Design review of a nanobody against a Salarchaeum Roadblock/LC7 protein

The target was a Roadblock/LC7 domain-containing protein from Salarchaeum.

Target sequence: MTELKGYADALREDVGETLRGVAIADLRAREFDVIYMREDIWELYSDETQQEIFEDAVFETMGMNRKEDLFEPLGGLEATVRVFEGGINVLAWADDHGVFVGLGRDEDAIPAAVRTANEIRETL

Starting nanobody, numbered sequentially along the chain: EVQLVESGGGLVQPGGSLRLSCAASGRTSRISVMGWFRQAPGQEREFVALIGRGVSITDYSDSAKGRFTISRDNAKNTVYLQMNSLKPEDTGVYFCAAARQISSDDYYWGQGTQVTVSS

Structure prediction before any mutation:
């Protein structure tokens, strides 16, 4: 757990207030753990919606084999980035784990978020 | 608000075993981390073990590694600490702890359960 806190702290120092949250999904158990979440983000989503967001991430990672088949020379798909009008979500996964990084709408924060998500994934 | 209720403390001889339990109630849907801290007389409260909702996310103090095992039943909102090979140095009040996030400095605390290791 100290290592996970360290990754989240480093990302927060790098991108500041743009970092909204960092979470880990256990895809097999369908459980998630929040590493860090900005206080206002805690209030933005109901308990039910937070659970639905993590369950959707589980579903999405289970369906990614098709893209790996189509782009086989690129190797395994490690992360995806979704850019919304008001924010950016990064999802990385391996085997039984997903890593979720939420950002504000600052595209310059994407490389740090992807690196951090991959580092956390490799720790799991 | 979250309430934590510990049980399982007691008096045990050196080399013995105890199993602590802590049940959480209230707004438990937002609890990621549960675990145990302990406090000996005249000492600050110290970390023992923590576990996330995903059971692969665990952490142990150096003194707990190899002797203590933390586990969790998410359906019951209950965390357990199996303590084996107990030593007099393990004597203290064991507090259940819970937090919303791994990076938290703010824990919910139980009232504590006394563990005494004495011949």
């Amino acid at each position: 757990m100290t290592e996970l806190k360290g990754y989240a702290d480093a990302l927060r120092e790098d991108v500041g207030e743009t970092l909204r949250g960092v979470a880990i999904a256990d895809l097999r158990a369908r459980e998630f753990d929040v590493i860090y979440m900005r206080e206002d983000i805690w209030e933005l989503y109901s308990d039910e919606t937070q659970q639905e967001i993590f369950e959707d991430a589980v579903f999405e990672t289970m369906g990614m084999n098709r893209k790996e088949d189509l782009f086989e020379p690129l190797g395994g798909l490690e992360a995806t980035v979704r850019v919304f009008e008001g924010g950016i979500n990064v999802l990385a996964w391996a085997d039984d784990h997903g890593v979720f990084v939420g950002l504000g709408r600052d595209e310059d924060a994407i490389p740090a978020a992807v690196r951090t998500a991959n580092e956390i994934r490799e720790t799991l | 608000e979250v309430q934590l209720v510990e049980s399982g403390g007691g008096l045990v001889q050196p080399g013995g075993s105890l199993r602590l339990s802590c049940a959480a109630s209230g707004r438990t849907s937002r609890i990621s981390v549960m675990g145990w801290f302990r406090q000996a007389p005249g000492q600050e409260r110290e970390f023992v073990a923590l576990i996330g909702r995903g059971v692969s996310i665990t952490d142990y103090s150096d003194s707990a590694k190899g002797r203590f095992t933390i586990s969790r039943d998410n359906a019951k909102n209950t965390v357990y600490l199996q303590m084996n090979s107990l030593k007099p140095e393990d004597t203290g009040v064991y507090f259940c702890a819970a937090a919303r996030q791994i990076s938290s400095d703010d824990y919910y605390w139980g009232q504590g359960t006394q563990v005494t290791v004495s011949s």

Every structure and every effect on binding described here came from computation, not experiment.

Trial 1 combined Ile57Val and Asp59Glu in the binder's CDR2 with Gln101Arg and Ser103Asn in CDR3. Ile57 and Asp59 had touched target Met1, Gln101 had hydrogen-bonded to target Trp42 and the Met37 backbone, and Ser103 to the backbone of target Ile35. The mutations left a much weaker predicted binder. Both CDR2 positions lost Met1, while Arg101 gave up the Trp42 hydrogen bond and formed a salt bridge with target Glu39, which binder Arg100 lost. The new charge may only have displaced an existing interaction.

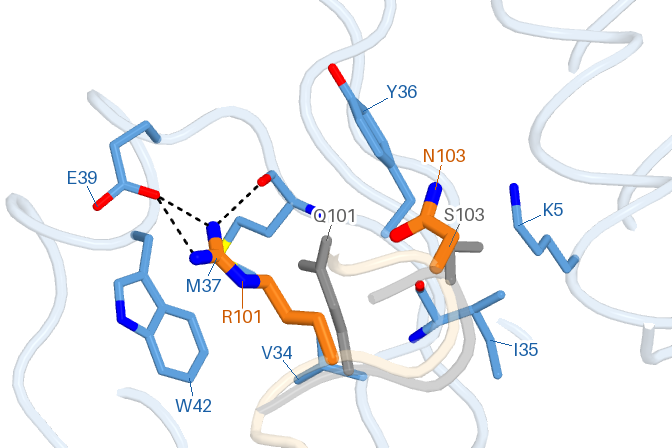
Gln101Arg and Ser103Asn near target Ile35, Met37, Glu39 and Trp42, with old side chains gray, new ones orange and target residues blue. Here and below, any dashes link polar atoms that lie close in one sampled model; the discussion ignores those that don't recur across predictions.

Trial 2 paired Arg27Leu in CDR1 with Ile102Phe in CDR3. Arg27 had no steady contact, whereas Ile102 lay against target Met1 and Ile35 and made backbone hydrogen bonds with Val34 and Ile35. The mutant was expected to bind less avidly than the incumbent, still the starting design. Phe102 kept the backbone bonds but traded Met1 for target Asp33, suggesting that a rigid ring suited this spot less well than isoleucine.

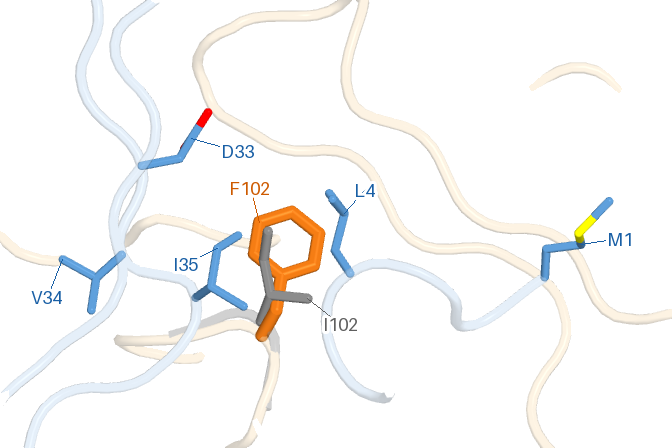
Ile102Phe among target Met1, Asp33, Val34 and Ile35.

Trial 3 introduced Asp59Val and Arg100Val. Asp59 had touched target Met1, and Arg100, in CDR3, had rested against target Trp42 while pairing with Glu39. The variant was predicted to bind far less strongly than the incumbent. The valines still reached Met1 and Trp42, but the salt bridge was gone. A short side chain at 100 may have covered too little of the tryptophan to make up for it.

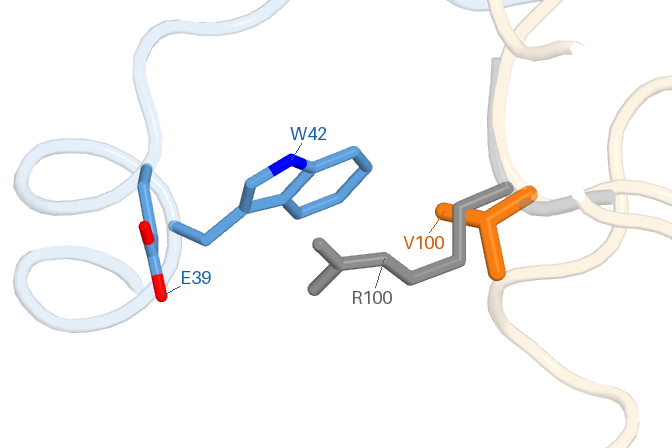
Arg100Val beside target Glu39 and Trp42.

Trial 4 made Arg30Leu, Gly54His, Arg100Tyr and Ile102Lys. In CDR1, Arg30 had formed a salt bridge with target Asp47 and hydrogen bonds to the Trp42 and Tyr45 backbone. The backbone of Gly54, in CDR2, had bonded to target Asp33, while Arg100 and Ile102 lay against target Trp42 and Ile35, respectively. Predicted affinity turned out far lower, and the binder could not be placed reliably. Stripping Arg30's polar bonds and putting a charge at hydrophobic position 102 were both plausible causes.

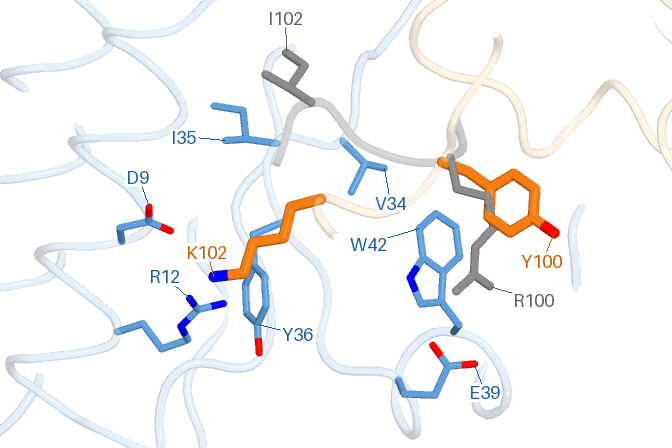
Ile102Lys and Arg100Tyr laid onto the earlier design's pose, near target Ile35, Glu39 and Trp42.

Trial 5 altered CDR3 with Arg100Leu, Ile102Val, Ser103Ala and Asp106Asn. Arg100 had engaged target Glu39 and Trp42, Ile102 and Ser103 had paired with the strand around target Ile35, and Asp106 had no regular partner. The changes left a weaker binder in the model. The backbone pairing survived and Ala103 reached target Lys5, but Leu100 could not bridge to Glu39. That loss, or the smaller side chain at 102, may have been responsible.

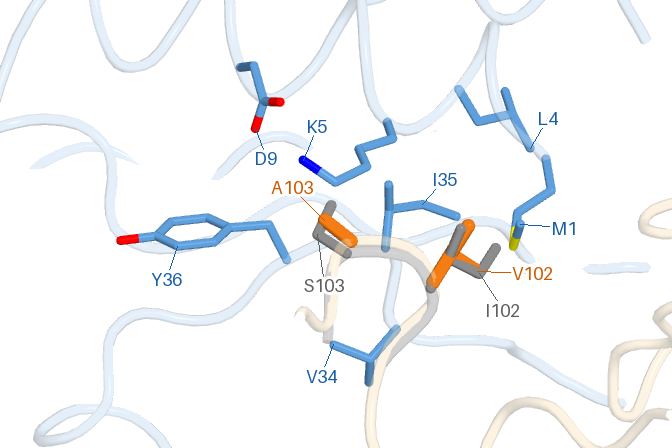
Ile102Val and Ser103Ala near target Met1, Lys5, Val34 and Ile35.

Trial 6 tested Gly52Leu in CDR2 and Ala99Lys in CDR3. Gly52 had only grazed target Met1 and Asp33, and Ala99 had no lasting contact. The mutant was expected to bind more avidly, and it became the incumbent. Leu52 lay against both target residues, and binder Val55 settled onto target Ile24 and Ala25, although Ile57 lost some contacts. Binder Arg27 also now paired with target Asp47. Since Lys99 found no partner, leucine filling unused space was the likelier explanation, though it was not tested alone.

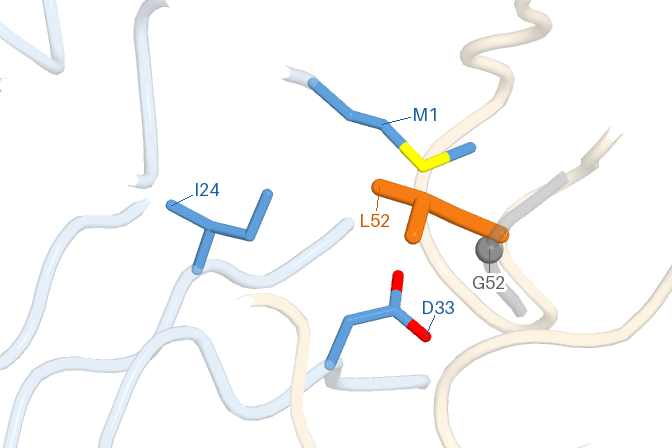
Gly52Leu beside target Met1, Ile24 and Asp33.

Trial 7 applied Arg27Lys, Val55His, Arg100Trp and Gln101Leu. Arg27 and Arg100 had formed salt bridges with target Asp47 and Glu39, Val55 had covered target Ile24 through Asp26 and His97, and Gln101 had hydrogen-bonded to target Met37 and Trp42. Modelled binding was far weaker than the incumbent's. His55 added hydrogen bonds and Trp100 spread onto target Val34 and Met37, but both salt bridges disappeared. Leu101 also lacked glutamine's amide and lost its hydrogen bonds, probably part of the cost.

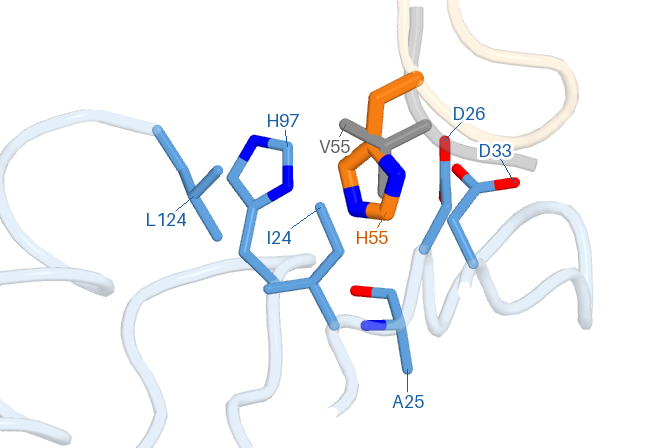
Val55His near target Ile24, Ala25, Asp26, Asp33 and His97.

Trial 8 brought together Ser29His, Arg30Tyr, Leu52Pro and Arg100Gly. In CDR1, Ser29 and Arg30 had both held target Asp47, while Leu52 had touched target Met1 and Asp33, and Arg100 target Glu39 and Trp42. Computed affinity came out far lower, with no dependable binding arrangement. All three loops had changed at contact points, so the cause could not be narrowed down.

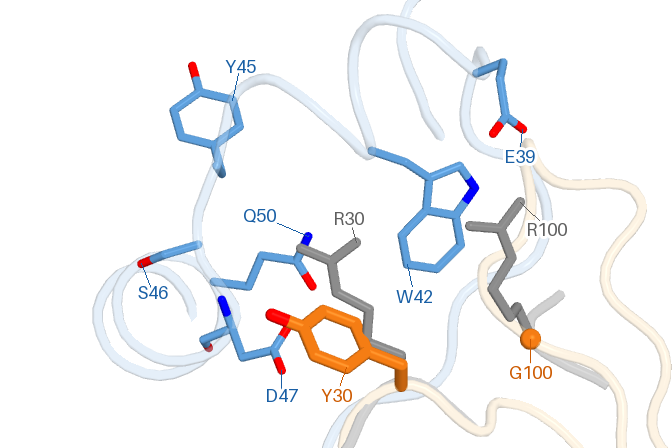
Arg30Tyr and Arg100Gly laid onto the earlier design's pose, near target Glu39, Trp42 and Asp47.

Trial 9 paired Arg27Phe with Gly54Arg. Arg27 had bridged to target Asp47, and Gly54 had bonded to target Asp33 through its backbone. The pair left a weaker predicted binder. Arg54 kept that bond and added a salt bridge with target Glu31, but Phe27 made no steady contact and binder Gln101 lost its hydrogen bond to target Trp42. The added charge pair apparently did not offset those losses.

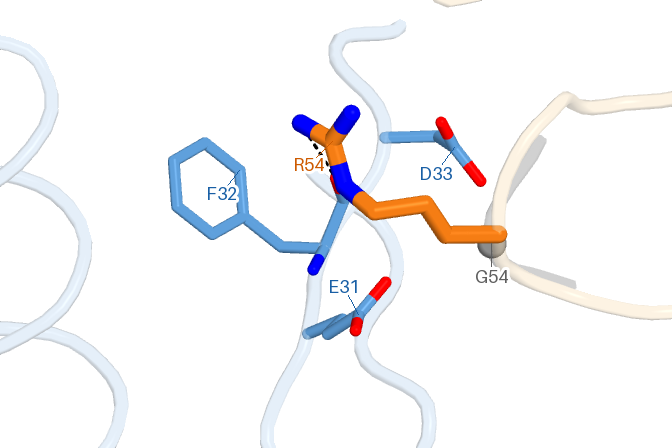
Gly54Arg beside target Glu31, Phe32 and Asp33.

Trial 10 made Arg27Asn and Ser32Gly, both in CDR1. Arg27 had paired with target Asp47, while Ser32 had sat against target Asp33 and hydrogen-bonded to the Val34 backbone. The mutant was expected to bind less avidly than the incumbent. Asn27 did not hold Asp47, and Gly32 merely brushed Asp33. Losing the hydroxyl probably loosened the grip on the target strand.

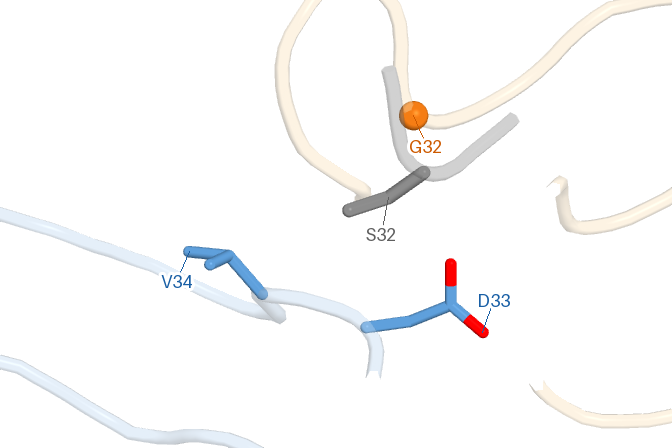
Ser32Gly beside target Asp33 and Val34.

Trial 11 combined Arg27Ser and Ser32Leu with Leu50Ile and Ile51Thr in CDR2. Arg27 had reached target Asp47 and Ser32 target Asp33 and Val34, while Leu50 touched target Met1 and Ile51 only skimmed it. The variant was predicted to bind far less strongly. The CDR2 positions kept their contacts, but neither Ser27 nor Leu32 engaged the target steadily. Leucine seemed ill suited to a site where a small hydroxyl had met the target backbone.

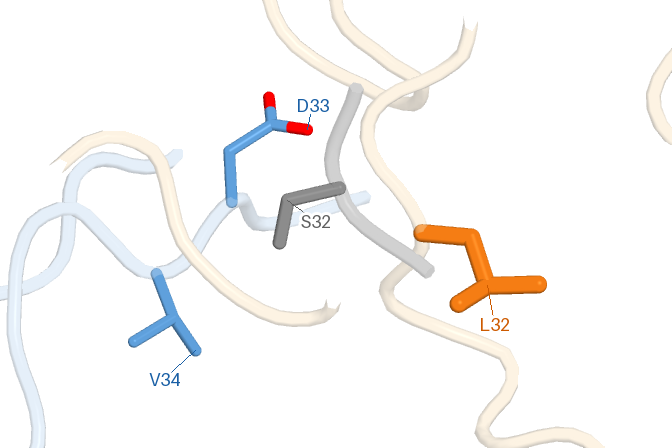
Ser32Leu beside target Asp33 and Val34.

Trial 12 introduced Ser56Gly in CDR2 and Arg100Phe, Ser103Ala and Tyr107Phe in CDR3. Ser56 and Tyr107 had no steady contacts in the incumbent, Arg100 had engaged target Glu39 and Trp42, and Ser103 target Ile35 and Tyr36. Predicted affinity turned out higher, and this design became the incumbent. Phe100 lay against Trp42, while Ala103 kept the backbone pairing, nestled against target Lys5 and Ile35, and gained a backbone hydrogen bond to Lys5. The salt bridges from binder positions 27 and 100 both vanished, so neither was essential. Aromatic contact and a closer CDR3 fit may have compensated, but no mutation was isolated, and Ser103Ala had also appeared in the lower-ranked trial 5.

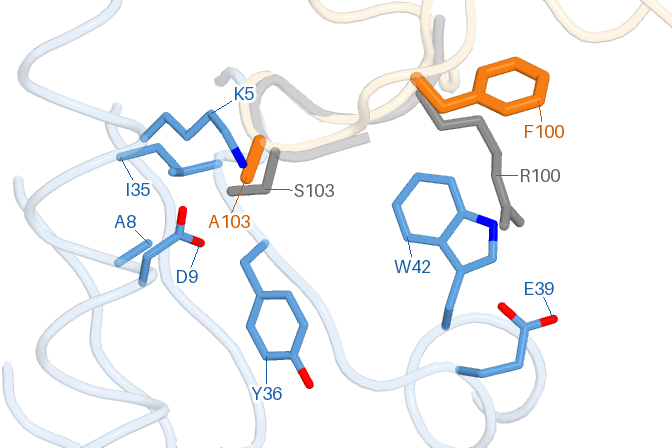
Ser103Ala and Arg100Phe near target Lys5, Ile35, Glu39 and Trp42.

Trial 13 tested Leu52Ser and Ile102Asn. Leu52 had touched target Met1, and Ile102 target Leu4, Val34 and Ile35. The mutations left a much weaker predicted binder whose position on the target was uncertain. Both put polar groups against hydrophobic partners, which probably undermined the fit.

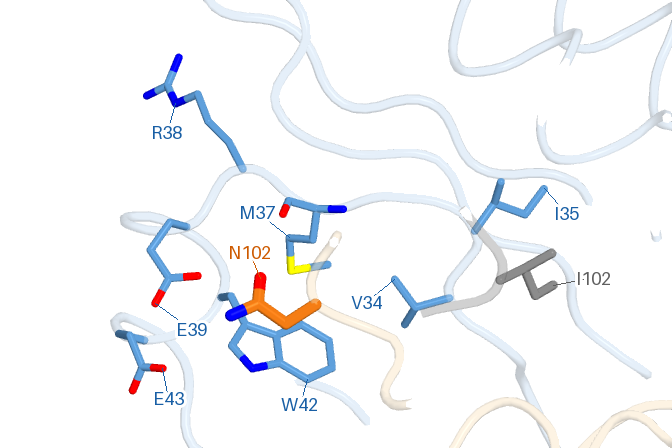
Ile102Asn laid onto the earlier design's pose, near target Val34, Ile35 and Met37.

Trial 14 made Ser32Val, Ile51Val, Val55Ile and Ile102Thr. Ser32 had bonded to target Val34, Ile51 had grazed target Met1, Val55 had covered target Ile24 through Asp26, and Ile102 had lain against target Leu4, Val34 and Ile35. The mutant was expected to bind far less avidly, and no trustworthy complex emerged. Removing the hydroxyl at 32 and adding one at 102 seemed likelier causes than the two conservative swaps.

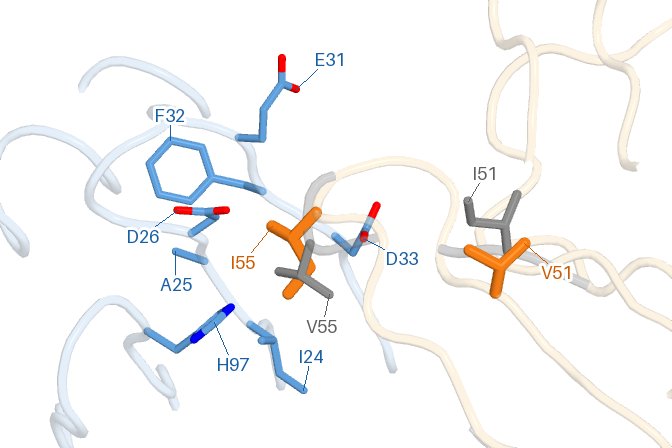
Val55Ile and Ile51Val near target Ile24, Ala25, Asp26 and Asp33.

Trial 15 paired Arg30Phe with Ile102Val. Arg30 had bonded to target Asp47 and the Trp42 and Tyr45 backbone, and Ile102 had touched target Leu4, Val34 and Ile35. Modelled binding was weaker than the incumbent's. Phe30 stayed against Trp42 and Asp47 but made none of the polar bonds. Val102 kept the backbone pairing while losing side-chain contact with Leu4 and Val34. Either loss could have accounted for the decline.

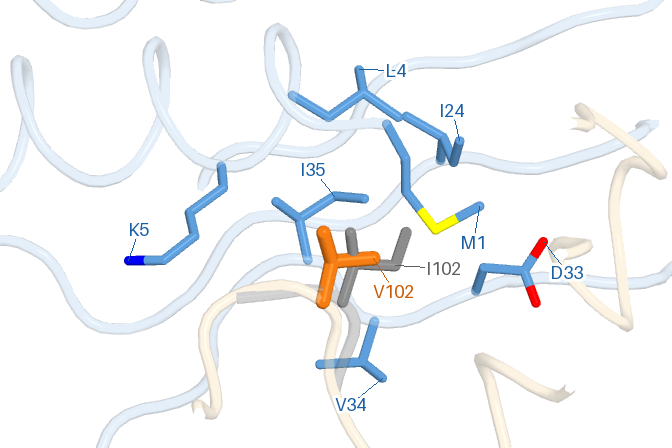
Ile102Val among target Leu4, Lys5, Val34 and Ile35.

Trial 16 applied Ser32Phe and Ile51Leu. Ser32 had hydrogen-bonded to target Val34, and Ile51 had been at the fringe of target Met1. Computed affinity came out far lower. Phe32 touched more of the target, including Phe32 and Trp42 on that chain, but lost the hydrogen bond, and binder Ala103 lost its close fit against target Lys5 and Ile35. The ring may have wedged CDR3 out of place.

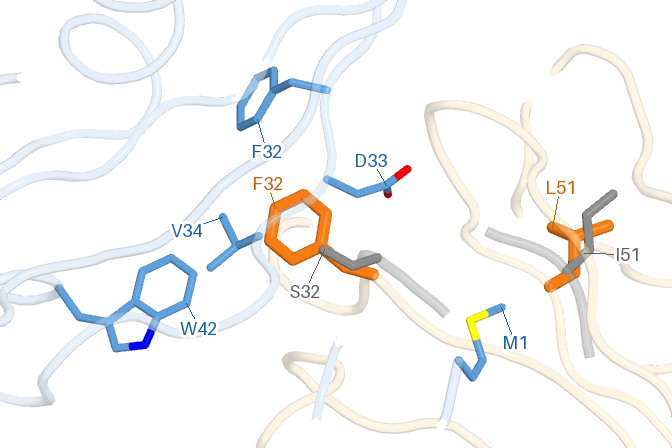
Ser32Phe and Ile51Leu near target Met1, Asp33, Val34 and Trp42.

Trial 17 combined Ser32Arg with Phe100Met. Ser32 had engaged target Asp33 and Val34, and Phe100 target Trp42. The changes left a much weaker predicted binder. Met100 still touched Trp42, but Arg32 neither bonded to Val34 nor formed a salt bridge with Asp33. The missing hydrogen bond again offered a likely reason, though losing the ring at 100 may have contributed.

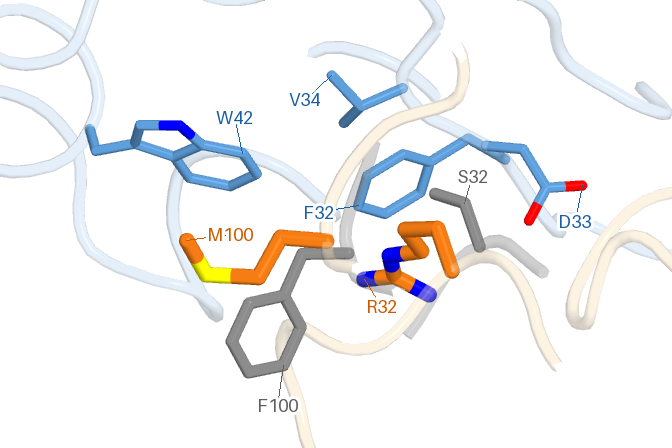
Ser32Arg and Phe100Met near target Asp33, Val34 and Trp42.

The best design overall came from trial 12 and carried Gly52Leu, Ser56Gly, Ala99Lys, Arg100Phe, Ser103Ala and Tyr107Phe. It was predicted to bind far more strongly than the starting nanobody, with a confidently modelled interface.

Final sequence: EVQLVESGGGLVQPGGSLRLSCAASGRTSRISVMGWFRQAPGQEREFVALILRGVGITDYSDSAKGRFTISRDNAKNTVYLQMNSLKPEDTGVYFCAAKFQIASDDFYWGQGTQVTVSS

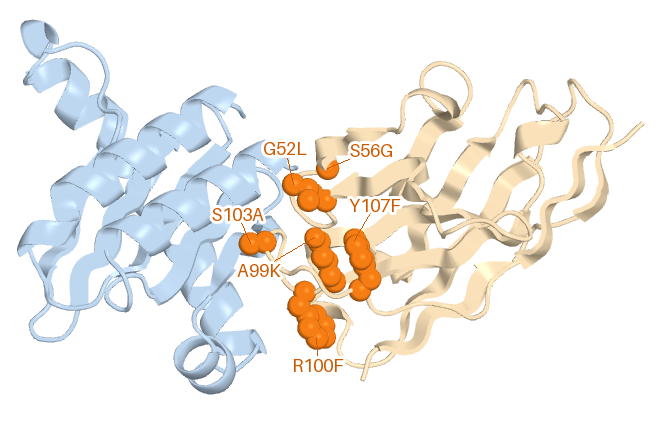
The final complex, with the target pale blue, the binder pale orange and side chains that differ from the start shown as orange spheres.

Against this target, the predictions favored a binder whose CDR3 backbone paired with target Val34 and Ile35, using isoleucine at 102 and a small residue at 103. Beside them, binder Gln101 bonded to the backbone of target Met37, and Phe100 covered target Trp42. In CDR1, the predictions favored Ser32 for the target Val34 backbone, and Ser29 and Arg30 for target Asp47. In CDR2, they favored leucines at 50 and 52 against target Met1, Arg53 for target Glu31, and Gly54 and Val55 along target Asp33 and Ile24 through Asp26.

Mutations always came in groups, so each preference remained an inference. Still, every variant that replaced binder Arg30, Ser32, Gln101 or Ile102 ranked lower. The predictions argued most against bulk at 32, polar or charged side chains at 102, and giving up established hydrogen bonds for extra surface contact or a new salt bridge.